Designing a minibinder against Complex III subunit VII

How can a small protein hold on to a mostly helical surface where oily and aromatic side chains lie among charged ones? It must shield nonpolar groups from water without stranding polar groups that need a partner. Complex III subunit VII poses this problem for a 67-residue minibinder. However reasonable they look, all structures and binding effects here are computed, and none is measured.

Target sequence: MEPFHRVVGSWYRKQVQKELVKYGLRYDDLLDPKMNLDVKEALNRLPQREVDLRNQRIKRAIDISQKHTELPDELKKLQTPFNFYLKPVVEKIEAENAERAELGTGKPYDRQIP

Starting binder sequence: SHHFYHHLGDGLLVLVYFLYAPHLFMEFLLKFMAKNGLDPESEEDITKAYKLISKKEAIEYIERKDQ

Predicted complex (target, then binder):
Amino acid sequence: MEPFHRVVGSWYRKQVQKELVKYGLRYDDLLDPKMNLDVKEALNRLPQREVDLRNQRIKRAIDISQKHTELPDELKKLQTPFNFYLKPVVEKIEAENAERAELGTGKPYDRQIP
Amino acid sequence: SHHFYHHLGDGLLVLVYFLYAPHLFMEFLLKFMAKNGLDPESEEDITKAYKLISKKEAIEYIERKDQ
């Protein structure tokens, strides 16, 4: 199983990068505030400009998909699918929640699968 | 499930399910590869398996096991 997990991990990164670039998306655009309260809070902490840009990327991706096409190759070259703009904010929130739970004020919240 | 990625192609949808349940997706994929004689240490065979799997069955497998 160890070799399989390693190979799948490398394969997954390549597949996700390829798909994200087609639609002009970033990995963190896939993190869903309806599935995770820490993601919801992280989006509340982001500057409004960054939230607006995320929403514009998602709107563009839906439009591209509805037209059954991909970004032009010139625009694909400019994409930054692994710019993890939200993940560090989520990690900080998780750390804050862990400290709060250790001090006896935690409220459980479980992540939901899409 | 009215998340925006449901409006995108099945390729991205399955990868999102992988994001949220990687061990279950890997279990499904490994079982499929074993049944079809595909080499789990080969990225080419993993890609072949991914193209051959029923995305609906993979999603149902993950949802059933995540109870």

Every change is made in the binder. Each variant is built from the best design so far, called the parent, and is compared with it.

1. What happens when Y20L replaces a tyrosine in the binder's second helix with leucine? Predicted stability stays about the same, and the parent is kept. Tyr20 forms a hydrogen bond to the backbone of target Asp32, whereas Leu20 finds no lasting partner. That bond apparently contributes little, perhaps because water can satisfy the same groups.

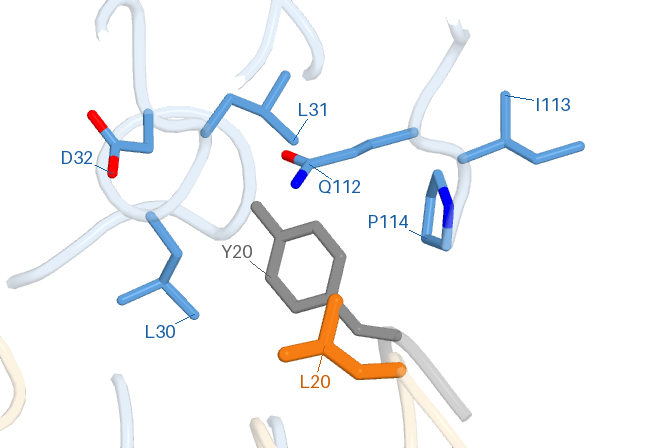
Y20L near target Leu30, Leu31 and Asp32, with the old side chain in gray, the new one in orange and target residues in blue. Each close-up shows one of several predicted models, with close polar atoms joined by dashes; the text goes by what most predictions agree on, which may be fewer bonds.

2. Does adding a hydroxyl in the first helix, through F4Y, matter? The complex is predicted to be about as stable as before, so the change is dropped. Binder Phe4 lies against target Leu25, Asp29, Ile58 and Ile62. Tyrosine keeps the Ile58 contact and hydrogen-bonds to the Asp29 backbone, which suggests an even trade of packing for a polar bond.

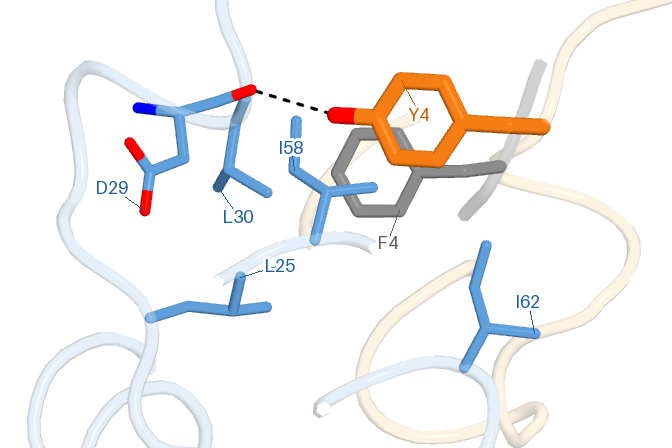
F4Y with target Leu25, Asp29, Ile58 and Ile62.

3. Can lysine stand in for a fourth-helix tyrosine, as in Y50K? This change is predicted to destabilize the complex and is set aside. Binder Tyr50 rests against target Trp11, while the variant cannot be placed reliably on the target. A flexible, charged chain is probably a poor substitute for a ring beside tryptophan.

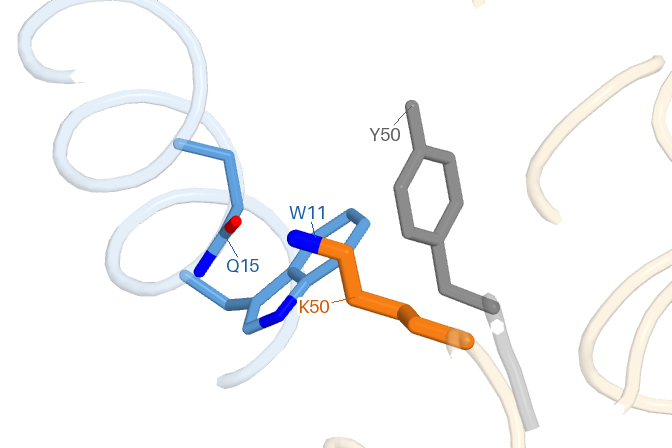
Y50K laid onto the parent's pose, beside target Trp11 and Gln15.

4. How does the second helix take an acidic residue, with L12D? The prediction is a less stable complex, and the parent stays. Binder Leu12 makes a nonpolar contact with target Leu30, but with aspartate no dependable binding arrangement emerges. The likely cost is stripping water from a charge to set it against a hydrocarbon.

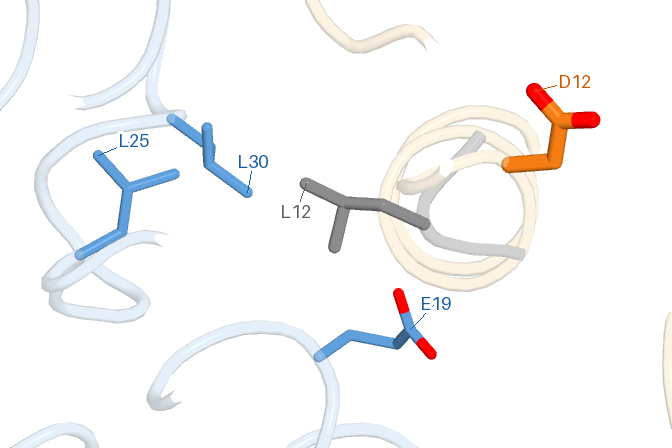
L12D with target Glu19, Leu25 and Leu30.

5. What if two opposite charges arrive together, in L8D/L12K? The pair is predicted to destabilize the complex greatly and is discarded. In the parent, loop residue Leu8 touches target Ala61 and Leu12 touches target Leu30; the variant's placement is uncertain. Losing nonpolar surface is a plausible cause, though this variant alone cannot divide the effect between the changes.

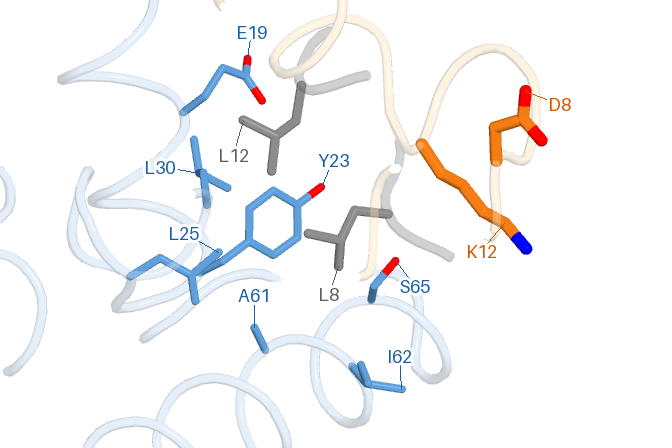
L8D/L12K laid onto the parent's pose, near target Leu25, Leu30, Ala61 and Ile62.

6. What do the smaller side chains of L8S/I46V do? They leave predicted stability essentially level, and neither is retained. Ser8 only grazes target Ile62, Ser65 and Gln66. In the fourth helix, Ile46 meets target Phe4, Val7, Val8 and Trp11, of which valine keeps just Trp11. The binder also shifts, bringing its Leu12 against target Ala61 and Ile62, which may offset the losses.

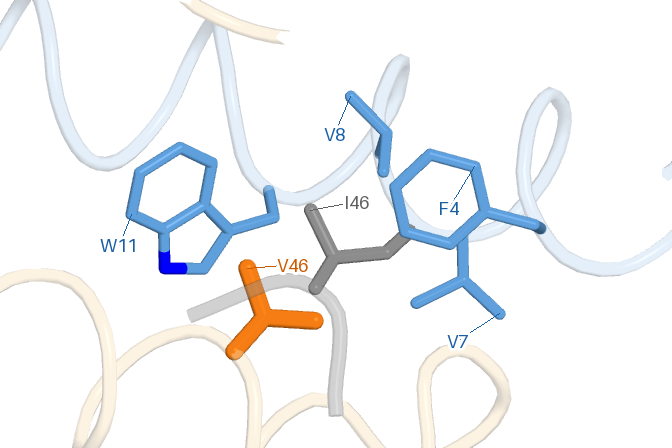
I46V with target Phe4, Val7, Val8 and Trp11.

7. Is a shorter but still nonpolar loop residue, from L8V, any different from leucine? No appreciable change in stability is predicted, so Leu8 remains. Valine exchanges the contact with target Ala61 for contacts with target Tyr23 and Ser65. This loop position seems able to sit in more than one way.

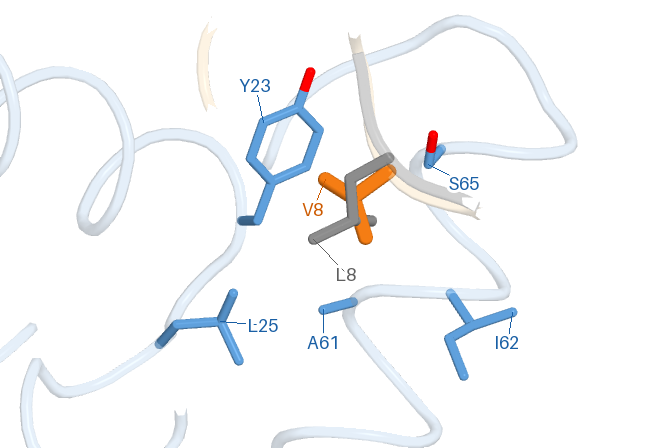
L8V with target Tyr23, Ala61 and Ser65.

8. What follows when T47I removes a hydroxyl from the fourth helix? The variant is predicted neither to stabilize nor to destabilize the complex, and it is not adopted. Thr47 hydrogen-bonds to target Trp11, while isoleucine leans against that ring. The salt bridge from binder Glu43 to target Lys14 also disappears, so added nonpolar contact may roughly balance the polar losses.

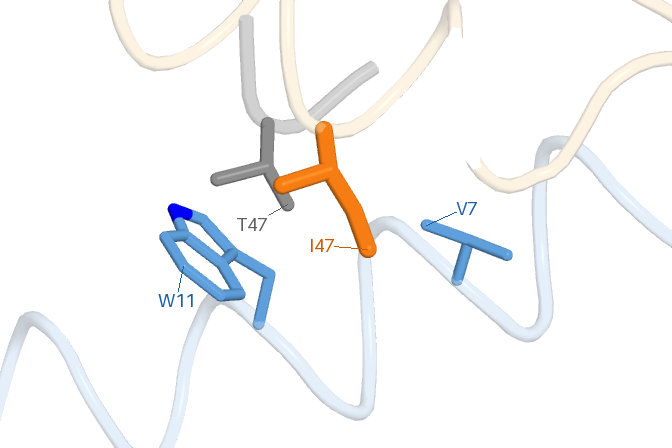
T47I beside target Val7 and Trp11, with the parent laid onto the variant's pose.

9. How does L12K fare by itself? It is predicted to destabilize the complex severely, and leucine stays. The parent's contact with target Leu30 gives way to a model with no trustworthy placement. Since both charges are disfavored here, binder position 12 appears to need nonpolar character. Lysine alone could also account for the fifth variant's result, leaving the effect of L8D unknown.

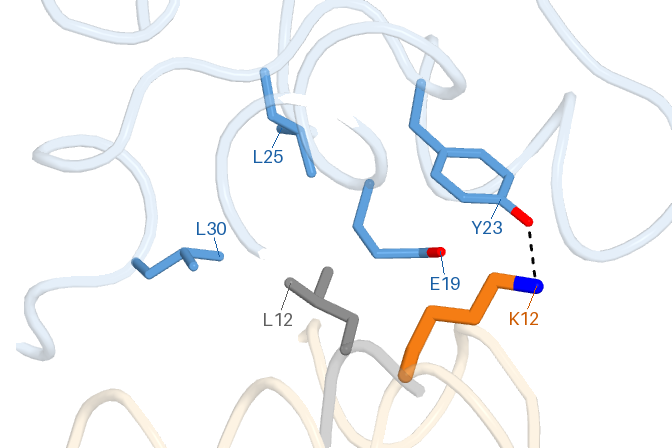
L12K with target Glu19, Tyr23, Leu25 and Leu30.

10. What comes of changing the second and fourth helices at once, with Y20N/I46L? This combination is predicted to stabilize the complex and becomes the parent. Asn20 hydrogen-bonds to the backbone of target Leu30 instead of Asp32 and touches target Met35. Leu46 keeps target Val8 and Trp11 but gives up Phe4 and Val7. As the binder shifts, its His7 gains a backbone hydrogen bond with target Gln66, and its Leu12 reaches target Ala61 and Ile62. The new seating may explain the gain, but neither change can be credited alone.

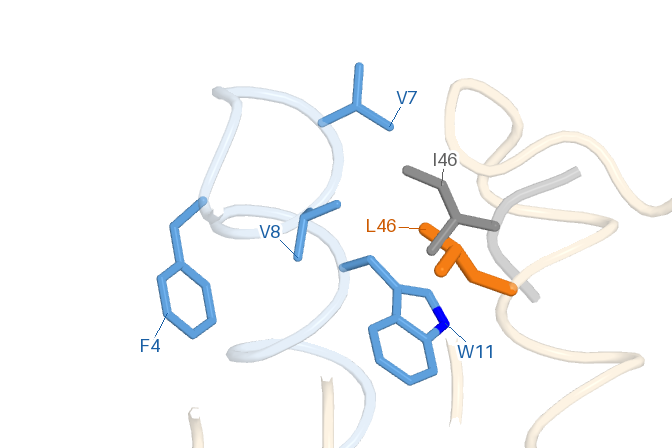
I46L with target Phe4, Val7, Val8 and Trp11.

11. Does the sign of a fourth-helix charge matter, as E43R reverses it? Strong destabilization is predicted, so glutamate is kept. Binder Glu43 forms a salt bridge with target Lys14, hydrogen-bonds to Ser10 and lies against Trp11. Arginine retains only the Ser10 bond, and its positive charge probably repels the lysine.

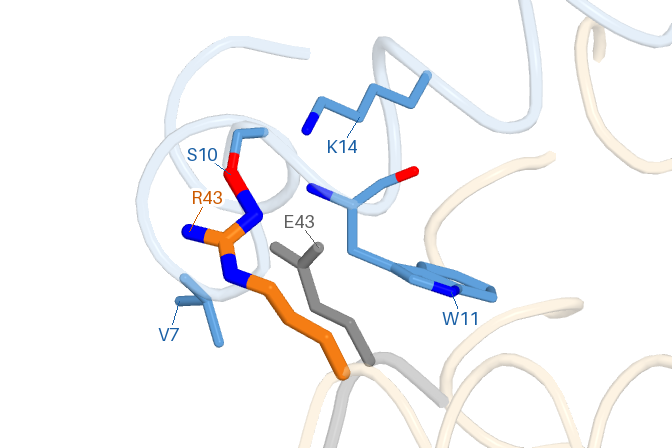
E43R with target Ser10, Trp11 and Lys14.

12. And what of neutralizing a nearby loop glutamate with E41N? Predicted stability hardly moves, and the parent is unchanged. Binder Glu41 only skims target Val7, and asparagine similarly brushes target Phe4 and Val7. With no salt bridge to the target, this charge seems to matter little.

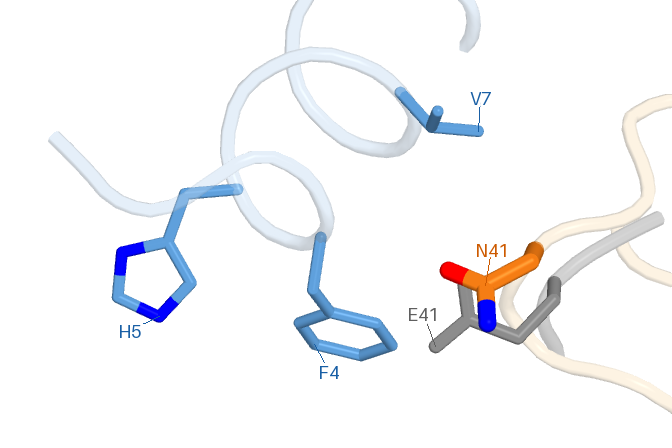
E41N with target Phe4, His5 and Val7.

13. What does P22I do in the third helix? It is predicted to destabilize the complex markedly and goes no further. Both proline and isoleucine contact target Tyr12, but the bond from binder Asn20 to the target Leu30 backbone is lost. Proline restricts backbone geometry, so it may help hold the neighboring segment in position.

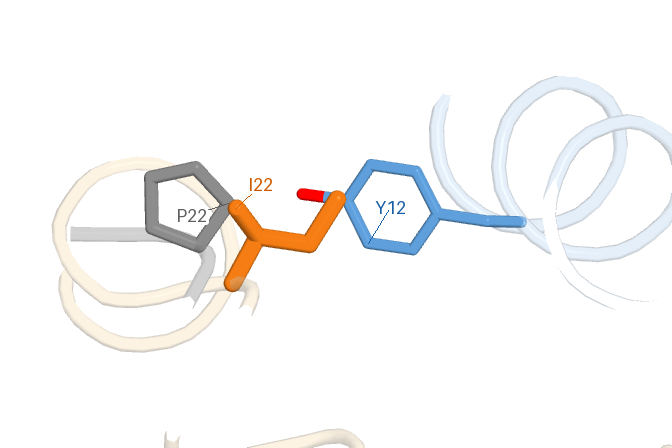
P22I beside target Tyr12.

14. Does moving a side-chain branch in the second helix, through L19I, have an effect? The change is predicted to stabilize the complex greatly and is carried forward. Leucine and isoleucine both meet target Val16, Tyr27 and Leu30, so the contacts do not explain the gain. Branching nearer the backbone may simply fit this nonpolar patch more closely.

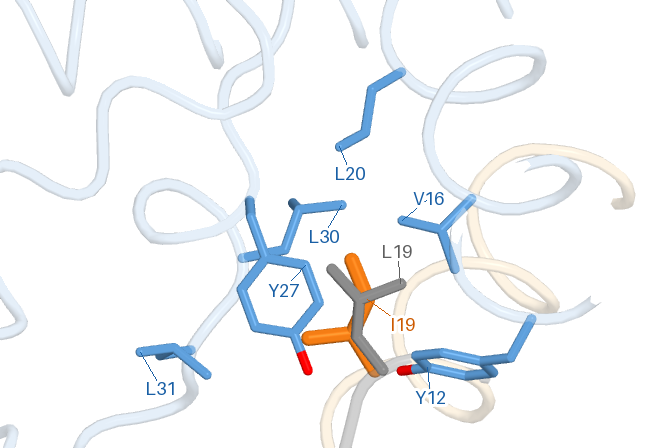
L19I with target Val16, Leu20, Tyr27 and Leu30.

15. How does the loop respond to a longer, unbranched side chain, with L8M? A more stable complex is predicted, and this variant becomes the parent. Leu8 now sits against target Ile62, whereas methionine makes only glancing contact with target Ile62 and Ser65. These contacts offer no clear explanation, although methionine's flexibility might let the loop settle more comfortably.

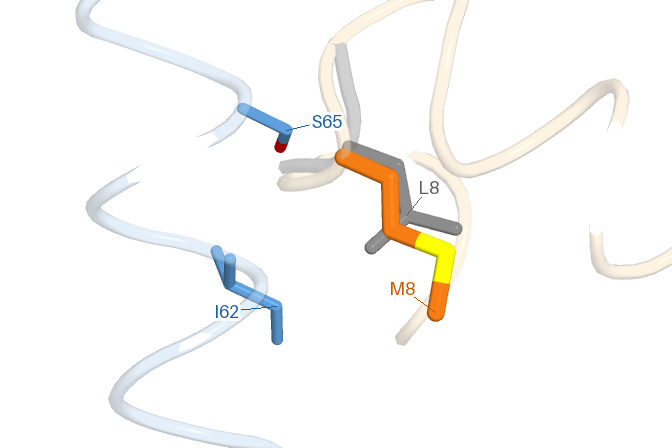
L8M with target Ile62 and Ser65.

16. What results from I19L/Y50Q, which restores a leucine and replaces a ring with an amide? Together they are predicted to destabilize the complex sharply, and both are rejected. Binder position 19 keeps the same partners. Tyr50 spans target Trp11, Gln15 and Glu19, while glutamine reaches only Trp11. Undoing L19I could explain much of the drop, so the share due to Y50Q is unclear.

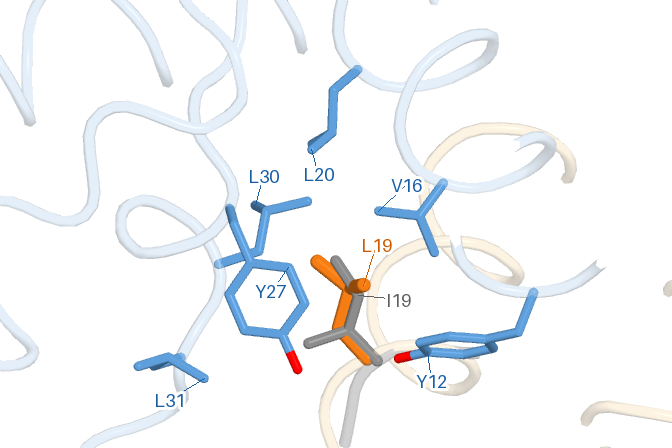
I19L with target Val16, Leu20, Tyr27 and Leu30.

17. How do two loop changes, M8Q/E41P, play out? The predicted result is a far less stable complex, and the parent stands. Binder Met8 lightly touches target Ile62 and Ser65, and Glu41 grazes target Val7, yet the variant cannot be positioned with confidence. Proline may distort its loop, or glutamine may suit its surroundings poorly; the two effects cannot be separated.

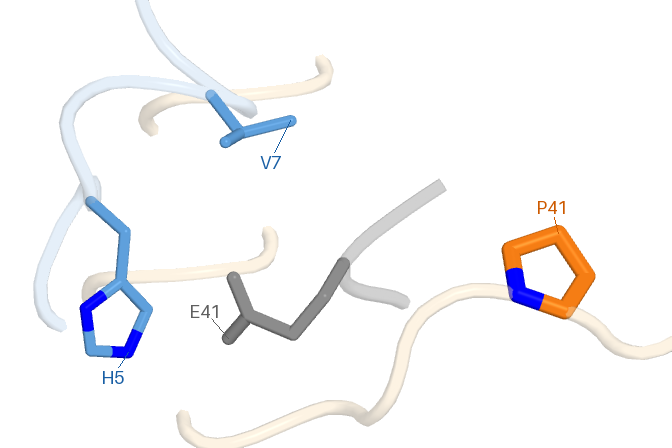
E41P laid onto the parent's pose, near target His5 and Val7.

18. What does one more carbon in the second helix bring, with V16L? Stability is predicted to remain much the same, so valine is kept. Binder Val16 rests against target Leu30, which leucine only brushes. Extra bulk apparently adds no useful packing here.

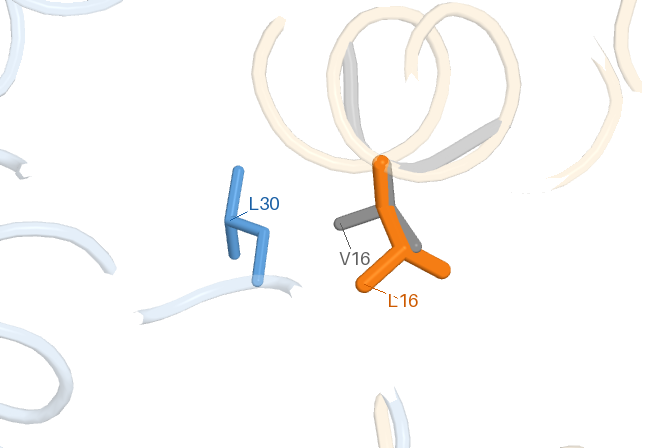
V16L beside target Leu30.

The best design overall carries L8M/L19I/Y20N/I46L. It is predicted to form a far more stable complex than the starting binder, and its interface is modelled with confidence.

Final binder sequence: SHHFYHHMGDGLLVLVYFINAPHLFMEFLLKFMAKNGLDPESEEDLTKAYKLISKKEAIEYIERKDQ

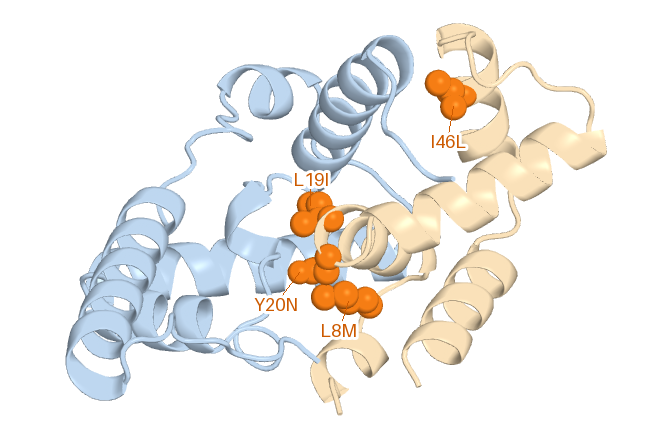
The whole final complex, with the target in pale blue, the binder in pale orange and side chains that differ from the start as orange spheres.

What, then, does this target want from a binder? The predictions favor a nonpolar face on the second helix. Binder Leu12 lies against target Tyr23, Ala61, Ile62 and Ser65, while binder Ile19, clearly preferred to leucine, meets target Val16, Tyr27 and Leu30. Binder Leu15 and Phe18 extend this face, though neither is varied here.

A second center is target Trp11, surrounded by binder Met26, Leu29, Leu46, Thr47 and Tyr50. Here the predictions favor an aromatic ring at binder position 50 and an acid at position 43, facing target Lys14. Elsewhere in the binder they favor proline at 22, methionine at 8, and Asn20 in combination with Leu46.

The changes to avoid, by these predictions, are either charge at binder position 12, a positive charge at 43 or 50, isoleucine in place of Pro22, and the M8Q/E41P pair. Binder positions 4, 16 and 47 tolerate the modest substitutions tried, as does 41 with asparagine, but without predicted gain.